Substitutions in an antibody Fv against a signal recognition particle protein

The target is a Hyphomicrobiales signal recognition particle protein, or possibly one domain of it: MADTNYDLAESLGNLIAAEEFCDLSYNQDAIASFIEQKVPADDLEFVNSLDTDILYASDQLSEMSGSRKTAFCTQIKRTAKHYGFSK

The starting Fv, with each chain numbered sequentially: VH: EVQLVESGGGLVQPGGSLRLSCAASGFTLSSYRIHWVRQAPGKGLEWVAYILSPLGRTDYADSVKGRFTISADTSKNTAYLQMNSLRAEDTAVYYCSRMLSPFFILNGMAYWGQGTLVTVSS VL: DIQMTQSPSSLSASVGDRVTITCRASQAIGDTLAWYQQKPGKAPKLLIYAADYLQSGVPSRFSGSGSGTDFTLTISSLQPEDFATYYCQSTESPRTFGQGTKVEIK

Modelled complex:
């Protein structure tokens, strides 16, 4: 059984959850290319781990508001750019 | 006020066992990744393990895999490090720490306890 | 595994000096790097996270830069309270710390 890169799933899950939370719009082809490059084809558990991480991050984000949300979303824009998901 | 308090350190012989506790207050332990980091006398920092308890997610440094087990009791807001088959090179001050935020990204170990000394000596 | 190499291992400097410490990762880690300050007998203190974000309460004379494999911590004007040991750390698996850089008074 191939080892799942939980750090990668968590990073990507955080960014995906933040897309909706911060009203961002990522390049979907860039996300697909990132996954294809970074996730081994025989890692059968990655998608389930990613789904879990998206749900977990979305739940945590729902408790964030006001200036904390503004600061977080400002930082997410920069991180998404680093990952190549936006300009 | 966020606080982490380590306990359970002491003198133990090689091959022995100890359980360290990291009691958390001022935040819900299960909301954050909790880490153990150790520092041998006069040496640098060495990451040991983490737990993210809601996901049952753990990881360990190679130097402790198979010998140490990290766990959490969310009802007591406490994390544990069970250390078995102790060796002289495990002698260190052991810190627990909490990440700055609940997320994996945009993060660092922002809160630390005072440390607890583990001495493994004949 | 990711190895983190700091340069220099130690340095001597005077109050007011500009101090630069570097950290090199053995493979690319994006911006998943933190910097810590540690004084004798104390727990580490987070200075910088995500390569260049300043932690709350850290003086603005501290700054971080870099991405990929090469990272820098800069103290623009060294103060007496800045004499300490500094560590970089990858925040990705295996969460390796650099060996530390001791900053001493000249």
């Amino acid at each position: 059984m191939a080892d799942t890169n939980y750090d990668l799933a968590e990073s990507l899950g955080n960014l995906i959850a933040a897309e909706e939370f911060c009203d961002l719009s990522y390049n979907q082809d860039a996300i697909a290319s990132f996954i294809e490059q970074k996730v081994p084809a025989d890692d059968l558990e990655f998608v389930n781990s990613l789904d879990t991480d998206i749900l977990y991050a979305s739940d945590q984000l729902s408790e964030m508001s006001g200036s904390r949300k503004t600061a977080f979303c400002t930082q997410i824009k920069r991180t998404a750019k680093h990952y190549g998901f936006s300009k | 006020e966020v606080q982490l308090v380590e306990s359970g350190g002491g003198l133990v012989q090689p091959g022995g066992s100890l359980r360290l506790s990291c009691a958390a207050s001022g935040f819900t332990l299960s909301s954050y990744r909790i880490h153990w980091v150790r520092q041998a006398p006069g040496k640098g920092l060495e990451w040991v393990a983490y737990i993210l308890s809601p996901l049952g997610r753990t990881d360990y440094a190679d130097s402790v895999k198979g010998r140490f087990t990290i766990s959490a009791d969310t009802s007591k807001n406490t994390a544990y490090l069970q250390m078995n088959s102790l060796r002289a090179e495990d002698t260190a001050v052991y810190y627990c720490s909490r990440m700055l935020s609940p997320f994996f990204i945009l993060n660092g170990m922002a809160y630390w306890g005072q440390g607890t000394l583990v001495t493994v000596s004949s | 595994d990711i190895q983190m190499t700091q340069s220099p291992s130690s340095l001597s400097a005077s109050v007011g000096d500009r101090v630069t410490i570097t950290c090199r990762a053995s493979q690319a880690i994006g911006d998943t790097l933190a910097w810590y300050q540690q004084k004798p007998g104390k727990a580490p203190k987070l200075l910088i996270y995500a390569a260049d974000y300043l932690q709350s309460g850290v003086p603005s004379r501290f700054s971080g830069s870099g991405s990929g494999t090469d990272f820098t911590l800069t103290i623009s004007s060294l103060q007496p309270e800045d004499f300490a040991t500094y560590y970089c750390q990858s925040t990705e698996s295996p969460r390796t710390f650099g060996q530390g850089t001791k900053v001493e008074i000249k």

All structures and binding changes here are computed predictions, not laboratory measurements.

1. Were the binder to carry VH R33W, how would it fare relative to the starting design? Likely far worse. VH Arg33, in CDR-H1, forms a salt bridge with target Glu10. Tryptophan is bulky and has no charge to offer that carboxylate, which may be why the candidate cannot be placed reliably on the target.

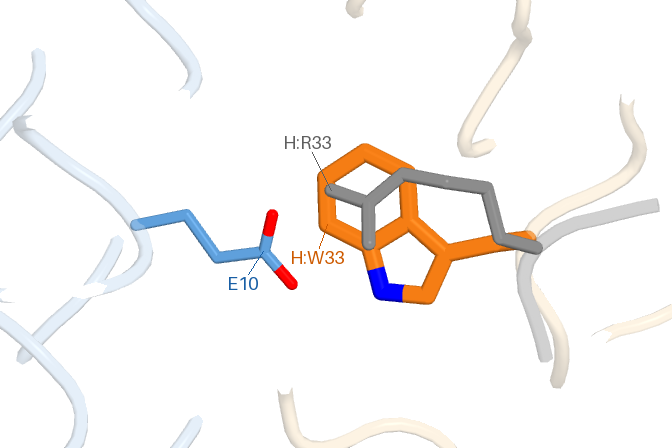
VH R33W beside target Glu10, with the old side chain gray, the new one orange and target residues blue. Dashes in these pictures mark polar contacts in a single prediction; the description keeps to bonds found in a majority of the models.

2. Would VH F103Y + VL Y49S compromise the binder's hold? Yes, probably severely. VH Phe103, in CDR-H3, nestles against target Asn14, Gln60, Leu61, Met64 and Phe72, while framework VL Tyr49 hydrogen-bonds to target Gln75. No dependable binding arrangement emerges afterwards. A hydroxyl in a largely nonpolar pocket could be responsible, as could a serine too short to keep the bond.

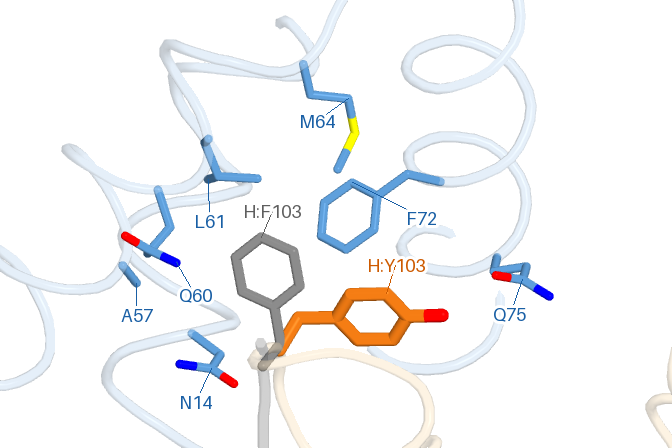
VH F103Y, laid onto the earlier design's pose, among target Asn14, Gln60, Leu61, Met64 and Phe72.

3. What effect does VL T32N have on binding? A favourable one, by prediction. VL Thr32, in CDR-L1, has no lasting target contact, whereas asparagine grazes target Tyr83. Elsewhere, VH Ser31 gains a backbone hydrogen bond to target Tyr56, so the benefit may come from a small shift in how the Fv sits. The substitution is carried forward.

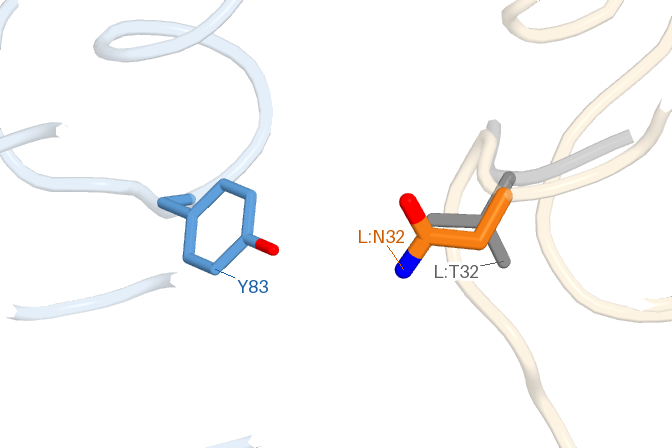
VL T32N beside target Tyr83.

4. Does VL R95E hurt or help the best design so far? It is predicted to hurt. VL Arg95, in CDR-L3, makes a salt bridge with target Asp7, and glutamate keeps no stable contact. Reversing the charge presumably turns attraction into repulsion.

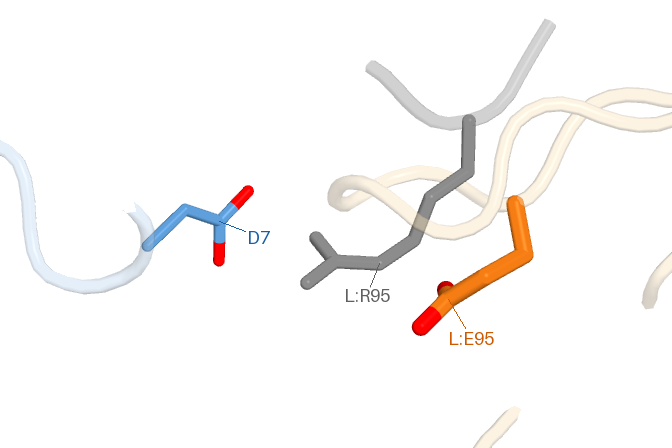
VL R95E beside target Asp7.

5. With VH R57I + VH F103M, how would the binder compare with the best design so far? Likely worse. VH Arg57, in CDR-H2, forms salt bridges with target Glu10 and Asp53, hydrogen-bonds to Ser49 and rests on Tyr6; isoleucine does none of this. VH Met103 stays in the pocket but loses target Gln60 and Met64. New contacts from VH Leu52 to target Tyr56 and from VL Tyr53 to the target's Gln75 backbone apparently fail to compensate. Either substitution could carry the cost.

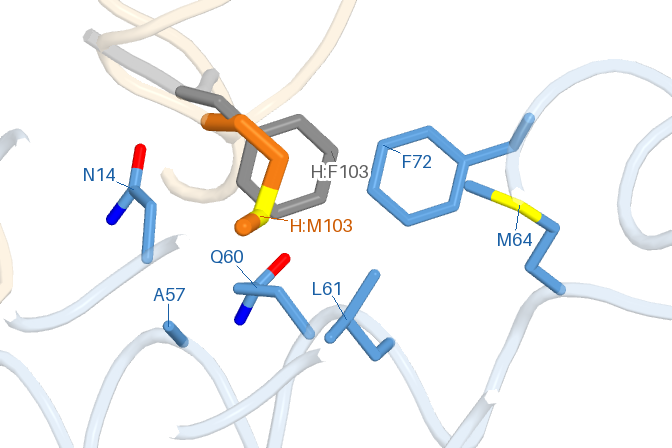
VH F103M among target Asn14, Ala57, Gln60, Leu61, Met64 and Phe72.

6. Would VH F104K loosen the hold on the target? Unlikely; the hold would probably tighten. Lysine preserves this CDR-H3 position's packing against target Asp7, Glu10 and Ser11 and its backbone hydrogen bond to Asn14, and adds a hydrogen bond to Ser11. VH Arg57 also settles against target Glu10. A long side chain with a positive tip plausibly suits this acidic patch better than a phenyl ring. The substitution is kept.

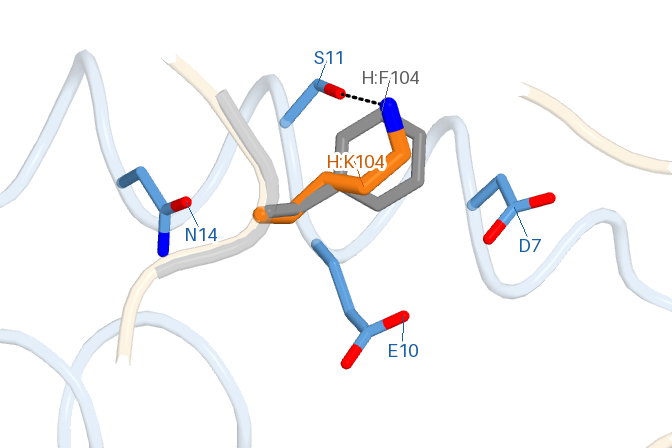
VH F104K with target Asp7, Glu10, Ser11 and Asn14.

7. How does VH R57Y + VL E92K affect binding? Unfavourably: predicted binding suffers. VH Tyr57 lies against target Glu10 and Asp53 and hydrogen-bonds to the latter, but both salt bridges and the Ser49 bond vanish. VL position 92, in CDR-L3, only brushes target Asp7 either way, while VH Lys104 trades its bond to target Ser11 for a salt bridge with Asp7. Losing the arginine seems the likelier cause, though it is not isolated here.

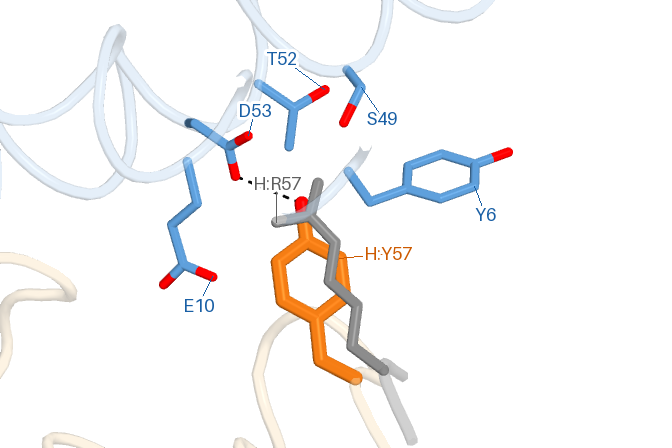
VH R57Y near target Glu10, Ser49 and Asp53.

8. Does VH I105Y + VL D52I help or hurt binding? It is expected to hurt. In CDR-H3, VH Tyr105 reaches target Ile76 and Thr79 and bonds to the Ser11 backbone, but gives up isoleucine's contact with Leu15 and backbone bond to Asn14. In CDR-L2, the salt bridge from VL Asp52 to target Arg78 disappears. VH Arg57 also loses target Glu10, so the damage may be spread across several sites.

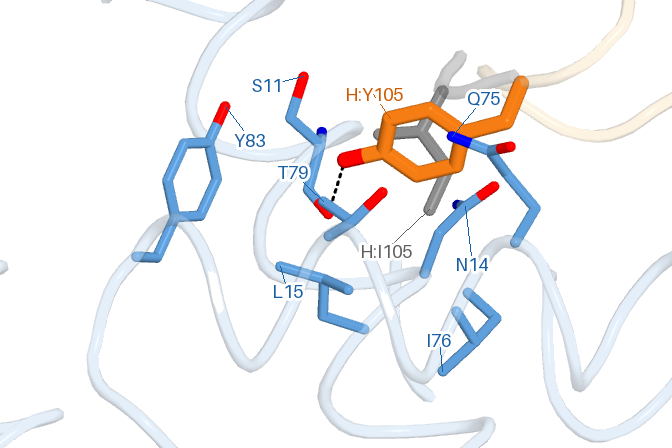
VH I105Y among target Ser11, Asn14, Leu15, Ile76 and Thr79.

9. Were the binder to carry VH L106P, how would it fare? Likely far worse than the best design so far. VH Leu106 sits against target Gln75 and Ile76, and proline retains only Gln75. Its CDR-H3 neighbours VH Pro102, Phe103 and Ile105 lose packing too, suggesting that proline's constrained backbone distorts the loop.

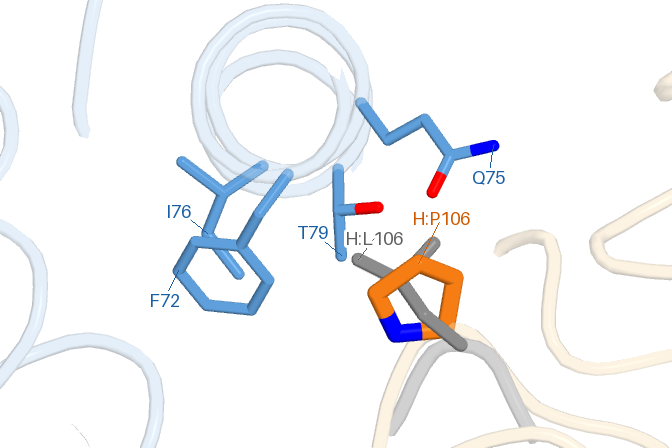
VH L106P with target Phe72, Gln75, Ile76 and Thr79.

10. Would VL D31F weaken the binder's grip? Yes, it likely would. Both side chains at this CDR-L1 position lean on target His82, but the candidate loses the bond from VL Tyr49 to target Gln75 and brings VH Asp59 near the like-charged target Asp7. The larger ring may nudge the Fv out of position.

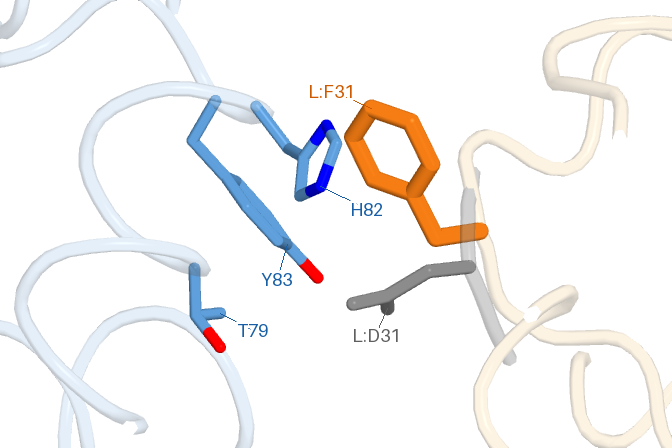
VL D31F near target Thr79, His82 and Tyr83.

11. What does VL S93N do to binding? The modelled effect is unfavourable. Serine and asparagine at this CDR-L3 position make the same backbone hydrogen bond to target Asp7, so the contacts do not explain the decline.

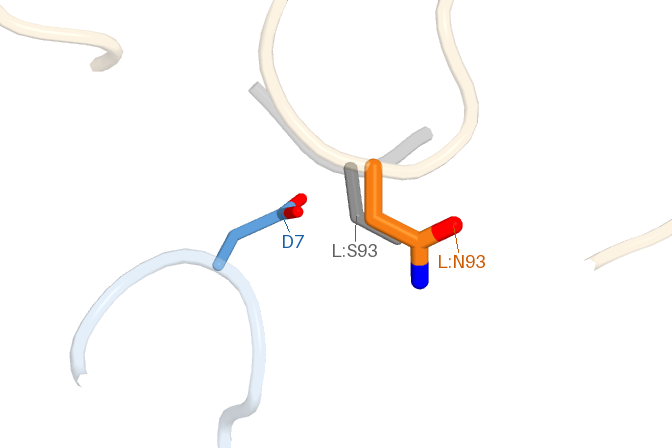
VL S93N beside target Asp7.

12. Does VH R57S hurt or help? It is predicted to hurt greatly, leaving no convincing bound structure. Serine lacks the charge to pair with target Glu10 and Asp53, and probably the reach to bond with Ser49. Made alone, this substitution shows that the arginine matters in its own right.

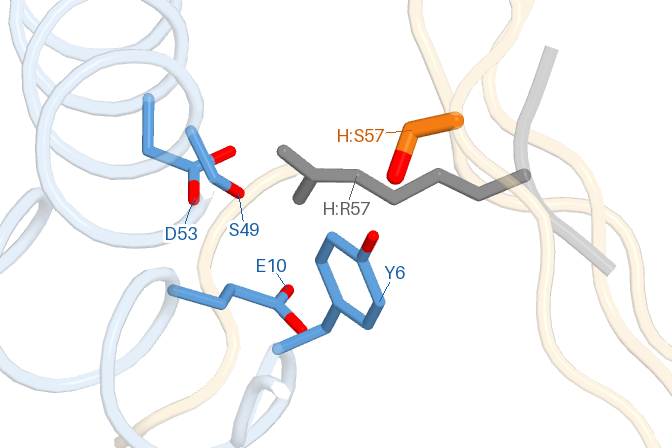
VH R57S with target Tyr6, Glu10, Ser49 and Asp53.

13. How would a binder with VH S31F compare with the best design so far? Likely far worse. VH Ser31, in CDR-H1, makes a backbone hydrogen bond to target Tyr56; phenylalanine loses it and merely skims Gln60. VH Arg57 also loses its packing against target Glu10. A small residue may be needed for the backbone to approach closely.

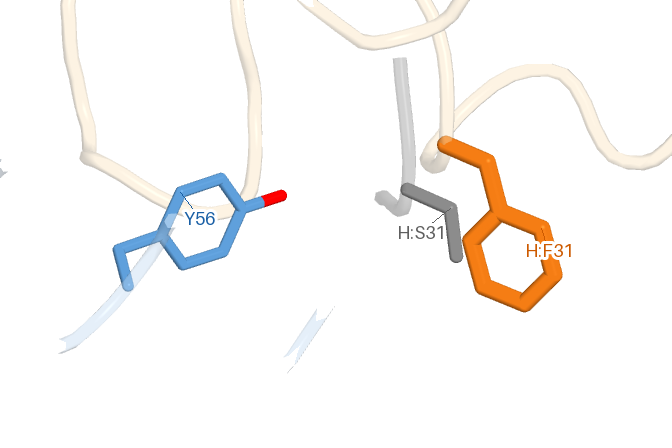
VH S31F beside target Tyr56.

14. Would VH R57N + VL Y49N compromise the hold? Yes, and the predicted loss is large. The candidate finds no reliable placement. Short, neutral asparagines are presumably poor stand-ins for the arginine that pairs with target Glu10 and Asp53 and the tyrosine that reaches Gln75, though their shares cannot be separated.

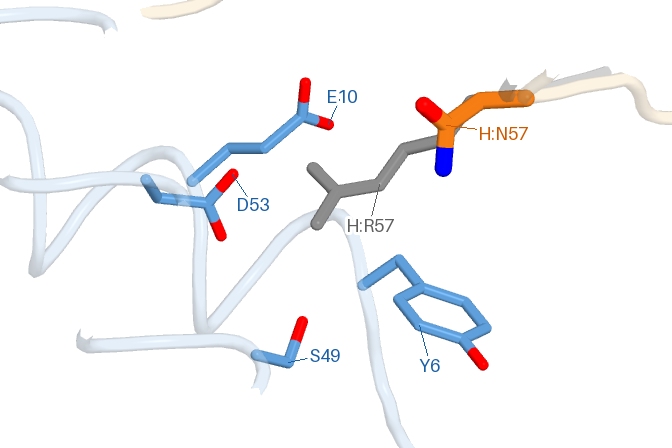
VH R57N, laid onto the earlier design's pose, with target Tyr6, Glu10, Ser49 and Asp53.

15. What is the effect of VL Y49V? Strongly unfavourable, as computed. The hydrogen bond from VL Tyr49 to target Gln75 goes, and valine makes no persistent contact in its place. Although this is a framework position, tyrosine's length and hydroxyl appear to be working parts of the interface.

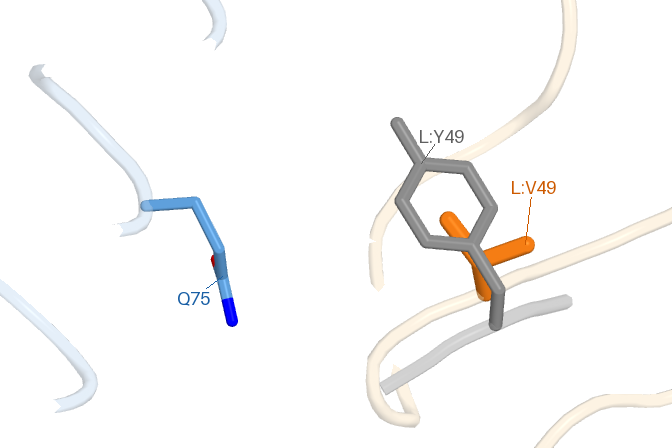
VL Y49V beside target Gln75.

16. Does VH L106V help or hurt? It probably hurts. Valine keeps target Gln75 but exchanges Ile76 for Thr79, while VH Pro102 and Arg57 lose packing against target Gln60 and Glu10, respectively. Like proline, valine misses target Ile76, suggesting that leucine's extra reach matters.

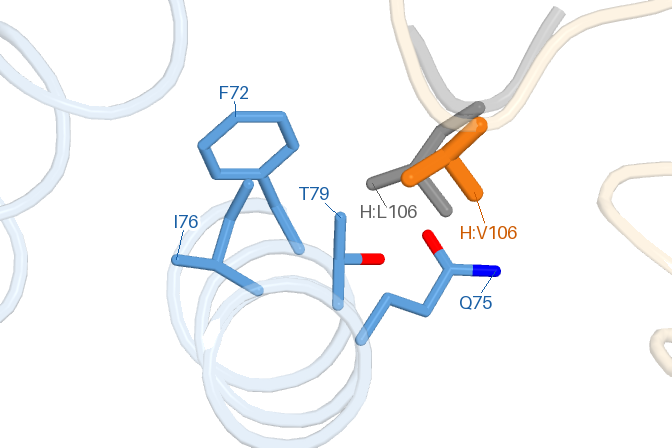
VH L106V with target Phe72, Gln75, Ile76 and Thr79.

17. Were the binder to carry VH L55F + VL G30D, how would it fare? Likely better than the best design so far. In CDR-H2, VH Phe55 keeps leucine's contact with target Tyr56 and extends to Thr52. In CDR-L1, VL Asp30 brushes target Tyr83, where glycine brushed His82. VL Glu92 gains packing against target Asp7, while VH Pro54 leaves target Tyr56. The broader ring may cover the helix better, but neither substitution is tested alone. Both are kept.

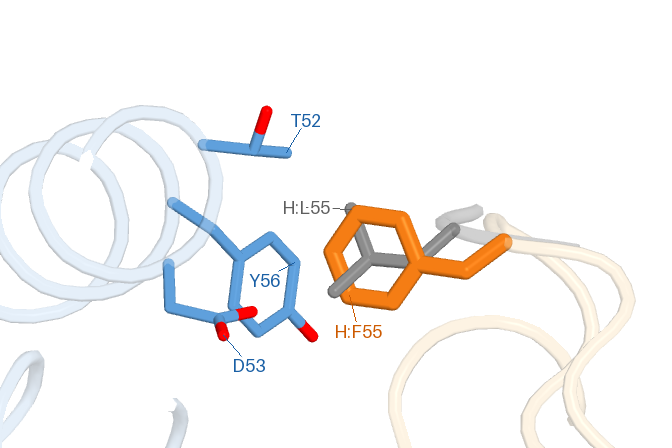
VH L55F with target Thr52, Asp53 and Tyr56.

The best design overall is candidate 17, carrying VH L55F + VH F104K + VL G30D + VL T32N. It is predicted to bind far better than the starting design, with moderate confidence in the modelled interface.

Its sequence: VH: EVQLVESGGGLVQPGGSLRLSCAASGFTLSSYRIHWVRQAPGKGLEWVAYILSPFGRTDYADSVKGRFTISADTSKNTAYLQMNSLRAEDTAVYYCSRMLSPFKILNGMAYWGQGTLVTVSS VL: DIQMTQSPSSLSASVGDRVTITCRASQAIDDNLAWYQQKPGKAPKLLIYAADYLQSGVPSRFSGSGSGTDFTLTISSLQPEDFATYYCQSTESPRTFGQGTKVEIK

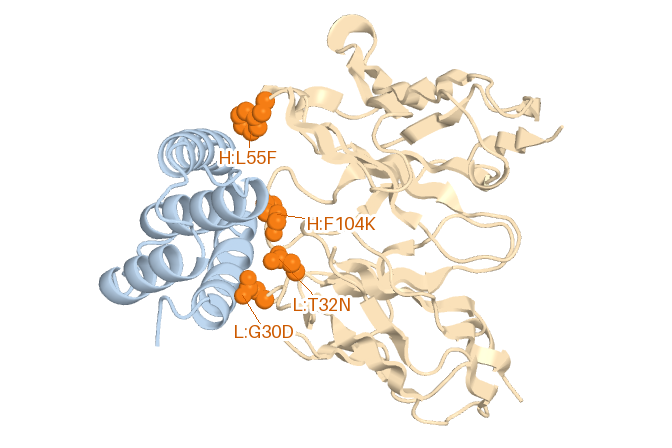
The whole final complex, with the target pale blue, the binder pale orange and side chains that differ from the start as orange spheres.

The predictions favour a binder that meets the target's acidic helical surface with positive charge: VH Arg33 at target Glu10, VH Arg57 at Glu10 and Asp53, VL Arg95 at Asp7, and VH Lys104 beside Asp7, Glu10 and Ser11. Alongside these, they favour nonpolar CDR-H3 side chains, with VH Phe103 against target Leu61 and Phe72, VH Ile105 against Leu15 and VH Leu106 against Ile76, although only the last is tested alone.

Around this core, the preferred design keeps VL Tyr49 for target Gln75, VL Asp52 for target Arg78, a small VH Ser31, and VL Asp31 and Ser93. It benefits from VL Asn32 and from VH Phe55 together with VL Asp30. The predictions argue against removing or reversing the arginines' charges, shortening VL Tyr49, putting proline or valine at VH 106, and placing a bulky ring at position 31 of either chain.